User: The target is a STAS-like domain-containing protein from Staphylococcaceae: MVRKKTLVVSEYVDGFVYNKQGDIIYNEISRILLNNEAVEISLENVNVVTSSFLNSAFVRFTDYLTFNEFKQKLIFKNGQPHVINMIKDRIIFAYQSNSKKIVKR

The starting nanobody, numbered sequentially like the target, is: QVQLVESGGGLVQAGGSLRLSCAASGRTFSIAAMAWFRQAPGKEREFVAAVSRRGSTLYADSVKGRFTISRDNAKNTVFLQMNSLKPEDTAVYYCAAANSRGYALKVGGYDYWGQGTQVTVSS

The two are predicted to dock like this:
């Protein structure tokens, strides 16, 4: 049985532009993941996001999770297609970049 | 291939502070993240804090605001500054490192472990 908890982003921050707003979301996701196996991240009322917000809130977890683990543990719901696509693109880019940086000879 | 050595543990009164250190040696260029876990008698080893190569940090709820993890990338050393210590912080503290991505917030995500250092907080 997978224990999950829902985080509604718009209940924690009133904008999705700054790193500080992303830090708040990052901290709440971290708290949930320590006590649960997954977090459902509801993007209801999240209309406009920036790269700064997405990097601070979500991309930081790519340092700690494989791509498969990220998909299993951070479940995005109720988002507008353009927001979901931005998140997917940033996450995929992060894993591609980390693979190149981590591999050394 | 990687050896981890903890230091800085000891006995301290409640409300006091300690600074733990963990030095990594060996083939350290591949270390993606370092973490502290702790284990009290009769309990499972639990996550305390982690820091990634890029400086992202994670904290357990029980220590957030009181503990600070930091990393000296030049020396591959991770530190845990523990402030406002409570008797329930008493445990053996373990340093852990993940060789590549694939680690989780749980024990199973870390490839290398130190021997542990005892922290005892008296009331």
């Amino acid at each position: 049985m997978v224990r999950k908890k829902t985080l509604v982003v718009s209940e924690y921050v009133d904008g999705f532009v700054y790193n500080k707003q992303g830090d708040i979301i990052y901290n709440e996701i971290s708290r949930i993941l320590l006590n649960n196996e997954a977090v459902e991240i509801s993007l209801e009322n999240v209309n406009v996001v920036t790269s700064s917000f997405l990097n601070s809130a979500f991309v930081r977890f790519t340092d700690y999770l494989t791509f498969n683990e990220f998909k299993q543990k951070l479940i995005f719901k109720n988002g507008q297609p353009h927001v979901i696509n931005m998140i997917k693109d940033r996450i995929i880019f992060a894993y591609q970049s980390n693979s190149k940086k981590i591999v050394k000879r | 291939q990687v050896q981890l050595v903890e230091s800085g543990g000891g006995l301290v009164q409640a409300g006091g502070s300690l600074r733990l250190s963990c030095a990594a040696s060996g083939r350290t260029f591949s270390i993606a993240a370092m973490a502290w876990f702790r284990q009290a008698p009769g309990k499972e080893r639990e996550f305390v804090a982690a820091v990634s190569r890029r400086g992202s940090t994670l904290y357990a709820d029980s220590v957030k605001g009181r503990f600070t993890i930091s990393r000296d990338n030049a020396k591959n050393t991770v530190f845990l500054q523990m402030n406002s210590l409570k008797p329930e912080d008493t445990a053996v503290y373990y340093c852990a490192a993940a060789n590549s991505r694939g680690y989780a917030l749980k024990v199973g995500g870390y490839d290398y472990w130190g021997q542990g250092t005892q922290v005892t907080v008296s009331s």

Advisor: All structures and binding effects here are predicted by computation rather than measured.

User: What happens with serine in place of the nanobody's Arg101 and phenylalanine in place of Tyr103, both in CDR3?

Advisor: Predicted binding is about unchanged, so the starting design remains the baseline. Ser101 gives up arginine's hydrogen bond to the target's Thr62 backbone. Phe103 rests against target Leu65 and Lys73 and forms a backbone hydrogen bond with Glu69, perhaps compensating.

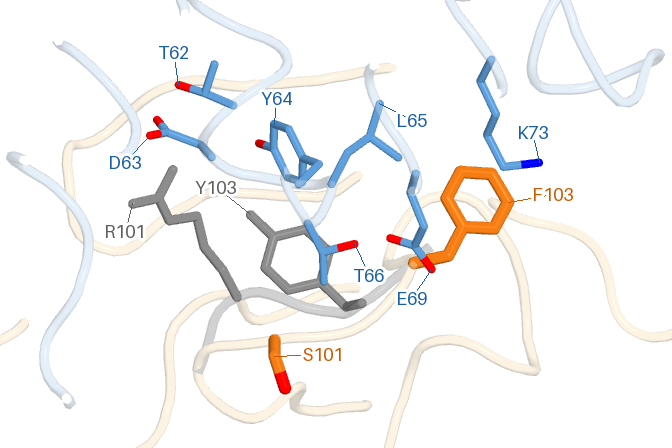
Ser101 and Phe103 near target Thr62, Leu65 and Glu69, with old side chains gray, new ones orange and target residues blue. Each close-up shows one of several predicted models, with close polar atoms joined by dashes; the description keeps to bonds found in a majority of the models.

User: And serine in place of Phe29 in CDR1, with glycine in place of Tyr103?

Advisor: This variant is expected to be a stronger binder and becomes the baseline. Tyrosine only grazed the target, whereas Gly103's backbone hydrogen-bonds to target Glu69. Position 29 makes no lasting contact either way, though its contribution cannot be excluded.

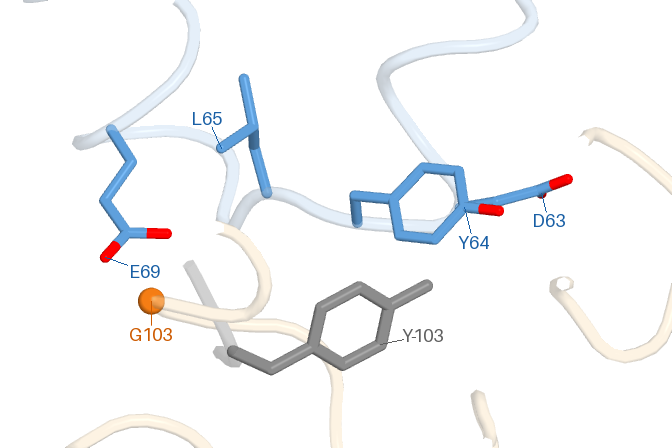
Glycine replacing Tyr103, near target Leu65 and Glu69.

User: What about glycine in place of Leu58 in CDR2?

Advisor: A much weaker binder is expected, with no reliable binding pose. Leucine lay against the target's helical residues Tyr26, Ser30 and Tyr64, and removing its side chain probably leaves that patch unfilled.

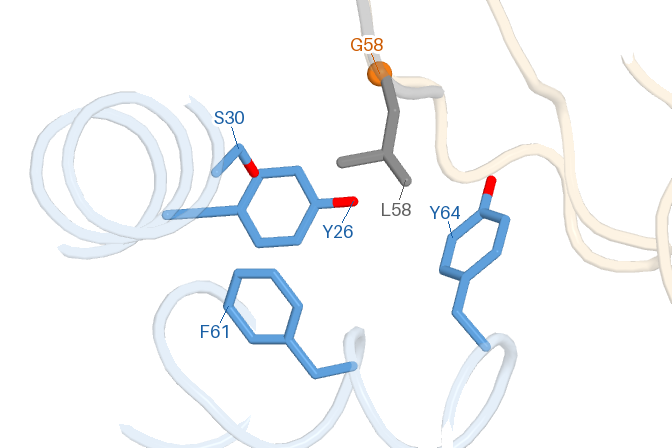
Glycine replacing Leu58, laid onto the earlier pose beside target Tyr26, Ser30 and Tyr64.

User: Asparagine in place of Ser52 in CDR2, plus serine in place of Arg101?

Advisor: That pair is expected to bind far more weakly, and its placement is uncertain. Ser52 hydrogen-bonded to target Asp63 and Tyr64. Since Ser101 was tolerated in an earlier combination, suspicion falls on the larger asparagine crowding this spot.

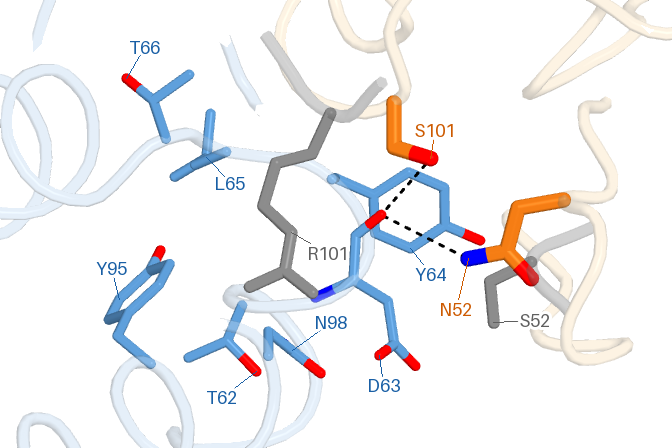
Asn52 and Ser101, with target Thr62, Asp63 and Tyr64.

User: How about asparagine in place of Tyr59 in CDR2 and valine in place of Leu105 in CDR3?

Advisor: The prediction is a weaker binder. Position 59 only brushes target Leu34 either way. The shorter Val105 touches Leu34 instead of Leu33, and the binder's Leu58 loses target Ser30, suggesting a looser fit along this helix.

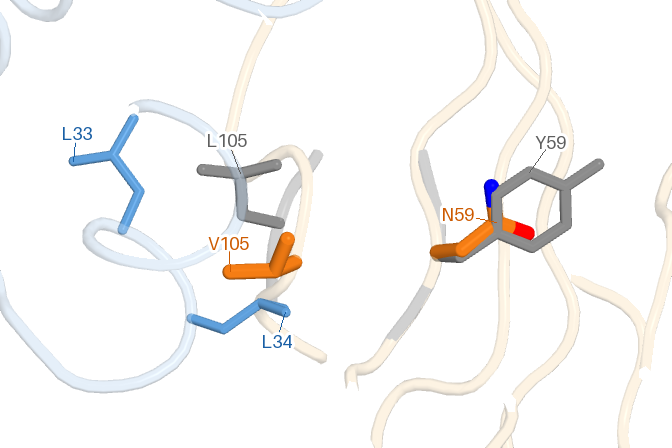
Asn59 and Val105, with target Leu33 and Leu34.

User: Lysine in place of Ala33 in CDR1, valine in place of Leu58, and methionine in place of Leu105?

Advisor: Expect a much weaker binder, for which no dependable pose emerges. All three original residues made nonpolar contacts. A long, charged lysine may fit poorly where alanine met target Tyr64, but the substitutions cannot be judged separately.

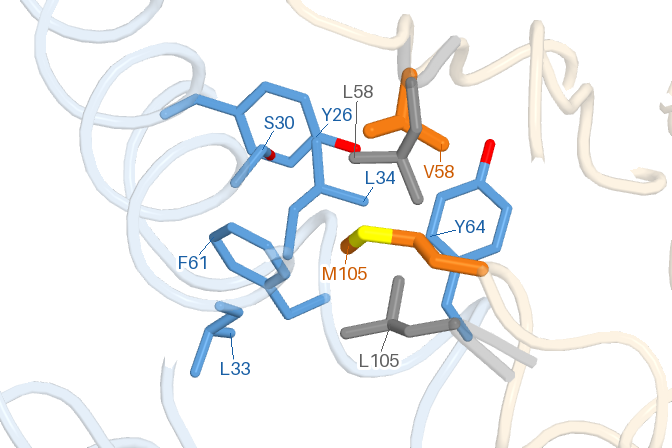
Val58 and Met105, with target Tyr26, Leu33 and Tyr64.

User: What does isolated isoleucine in place of Leu58 do?

Advisor: It is expected to make a stronger binder, and it carries forward. Isoleucine keeps target Tyr26 and Tyr64 while losing Ser30. Its branching may suit the aromatic rings, though the contacts alone don't explain the gain.

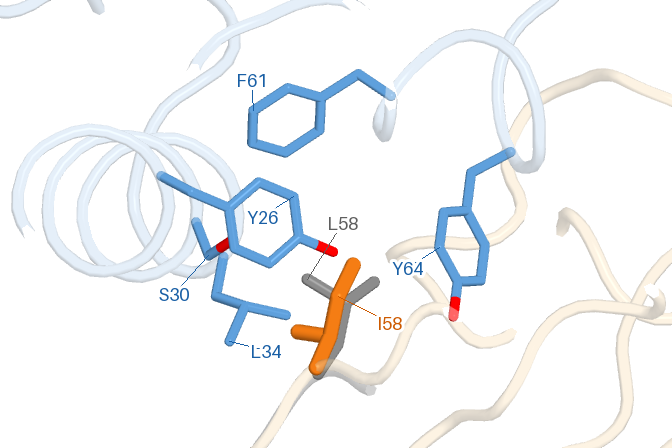
Isoleucine replacing Leu58, beside target Tyr26, Ser30 and Tyr64.

User: Threonine in place of Asn99 and valine in place of Ala104, both in CDR3?

Advisor: Predicted binding is far weaker. Position 99 has no steady hold on the target. Val104 still touches target Tyr64, but the binder's Ala33 and Ala50 lose that residue, so the added bulk may push it away from them.

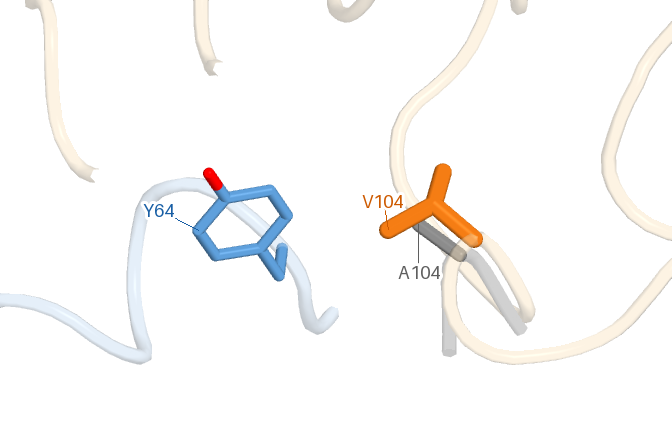
Valine replacing Ala104, beside target Tyr64.

User: Valine in place of Ala32, phenylalanine in place of Ala50, and valine in place of Gly102?

Advisor: This variant, altered in every CDR, is expected to be a much weaker binder. Val102 touches target Glu69 but lacks glycine's backbone hydrogen bond with Tyr64. Phe50 meets Tyr64 while the binder's Ala33 and Ser52 lose it, which suggests crowding.

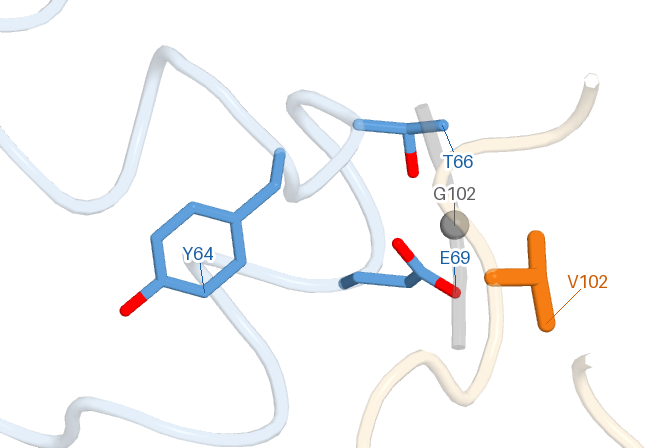
Valine replacing Gly102, near target Tyr64, Thr66 and Glu69.

User: Methionine in place of Arg54 in CDR2, with tyrosine in place of Gly103?

Advisor: Together they give a weaker predicted binder. Neutral methionine touches target Asp63 but cannot keep arginine's salt bridge. Tyr103 trades the backbone hydrogen bond to target Glu69 for contact with Lys73. Either loss could matter.

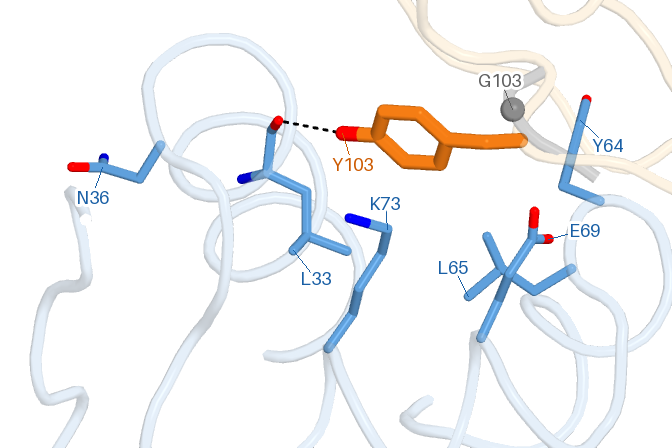
Tyrosine replacing Gly103, near target Glu69 and Lys73.

User: Asparagine in place of Ala32, threonine in place of Asn99, and threonine in place of Lys106 in CDR3?

Advisor: A stronger binder is expected, and this becomes the baseline. The contacts don't show why: none of the new residues engages the target steadily, and the binder's Ala33 loses target Tyr64. Thr99's presence here does point toward Val104 as the earlier problem.

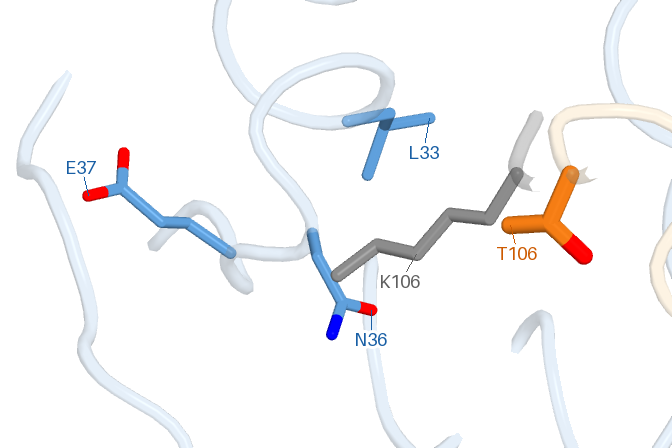
Threonine replacing Lys106, near target Leu33 and Asn36.

User: Asparagine in place of Arg54, and leucine in place of Ile58?

Advisor: This is expected to bind about as well, so the baseline stays. Asn54 exchanges the salt bridge with target Asp63 for a hydrogen bond, suggesting a neutral polar partner can serve. Leu58 keeps target Tyr64 and touches Tyr26 instead of Ser30 and Leu34.

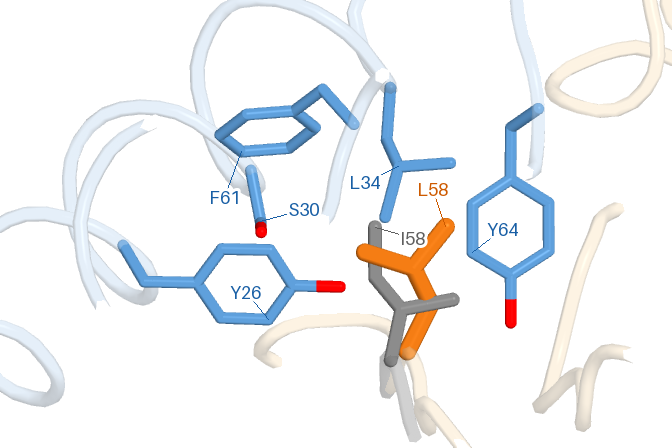
Leucine replacing Ile58, among target Tyr26, Ser30, Leu34 and Tyr64.

User: Tryptophan in place of Ala104, with isoleucine in place of Leu105?

Advisor: The variant is expected to be a far weaker binder. Trp104 touches target Tyr64 but loses alanine's backbone hydrogen bond to it, and Ile105 retains only target Leu33 and Leu34. As with valine, position 104 seems short of room.

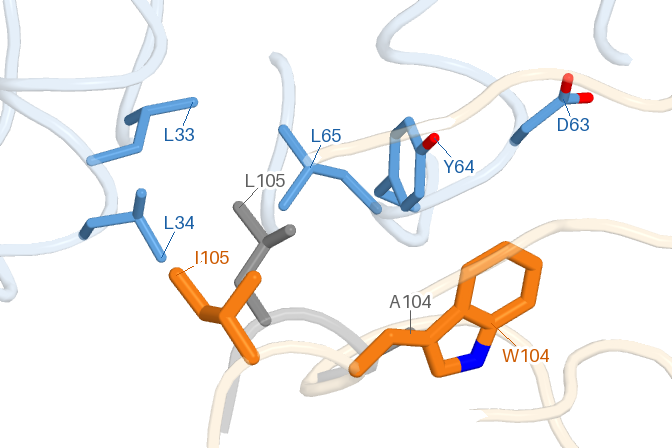
Trp104 and Ile105, with target Leu33, Leu34 and Tyr64.

User: Serine in place of Gly102 and valine in place of Tyr110, both in CDR3?

Advisor: These are expected to give a much stronger binder, the new baseline. Ser102 only skims target Thr66 and position 110 makes no steady contact, so the effect may be indirect. The pose shifts, bringing the binder's Asn32, Ala33 and Ile58 against target Asp63, Tyr64 and Tyr26 respectively, while Ser52 loses its hydrogen bonds.

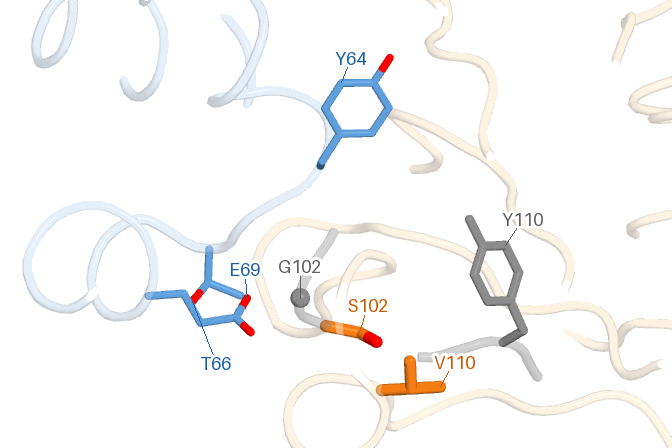
Ser102 and Val110, with target Tyr64, Thr66 and Glu69.

User: Alanine in place of Asn32, and lysine in place of Ala33?

Advisor: Binding is predicted to be much weaker. Ala32 loses target Asp63. Lys33 still touches target Tyr64, but the binder's Ala98 no longer does, and Leu105 loses target Leu65. Lysine again looks too large here, though it is never tested alone.

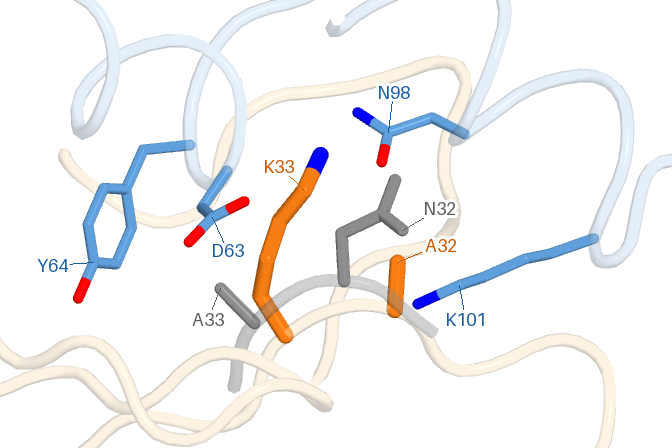
Ala32 and Lys33, with target Asp63 and Tyr64.

User: Proline in place of Ser56 in CDR2, and isoleucine in place of Gly103?

Advisor: The expected result is a far weaker binder. Proline keeps a backbone hydrogen bond to target Tyr64 but lacks serine's hydroxyl and loses the bond to Arg60. Ile103 finds no stable contact, and the pose moves, drawing the binder's Asn32 and Ala98 off the target.

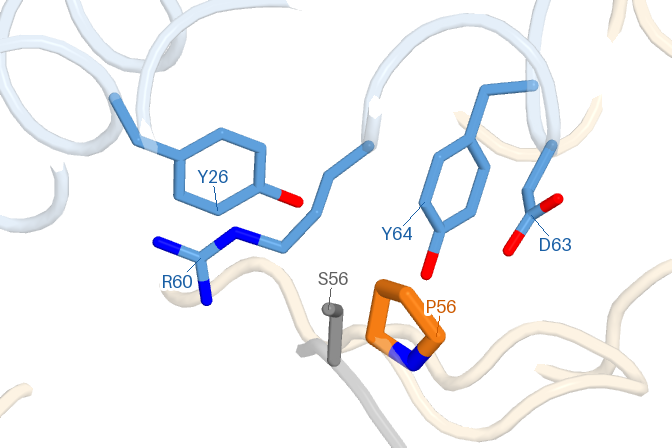
Proline replacing Ser56, near target Arg60 and Tyr64.

User: Which design is best overall, and what does this target want?

Advisor: The best is the variant that introduced Ser102 and Val110, which also carries Ser29, Asn32, Ile58, Thr99, Gly103 and Thr106. It is expected to be a much stronger binder than the starting design, with a confidently modelled interface.

Its sequence is: QVQLVESGGGLVQAGGSLRLSCAASGRTSSINAMAWFRQAPGKEREFVAAVSRRGSTIYADSVKGRFTISRDNAKNTVFLQMNSLKPEDTAVYYCAAATSRSGALTVGGVDYWGQGTQVTVSS

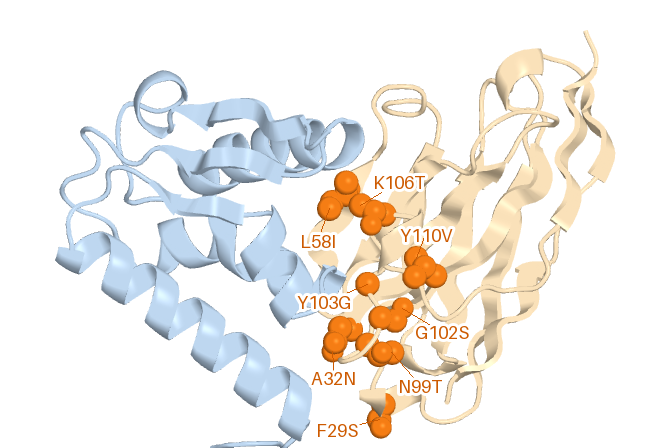
The final complex, with the target pale blue, the binder pale orange and side chains that differ from the start as orange spheres.

The predictions favor surrounding target Tyr64 with small binder residues at 33, 50, 52, 98 and 104, supported by backbone hydrogen bonds and by Leu105. The clearest preference is for a sizeable hydrophobic side chain at 58, ideally isoleucine, against target Tyr26, Ser30 and Tyr64.

Around that core, they favor polar partners: binder arginine or asparagine at 54 for target Asp63, Ser56 for Arg60, and framework Asp61 for Arg31. In CDR3, serine at 102 and glycine at 103 belong to the best combination.

They disfavor stripping the side chain from 58 and, judging from combined substitutions, adding bulk at 33, 50, 52 or 104, placing proline at 56, or putting valine at 102 or isoleucine at 103.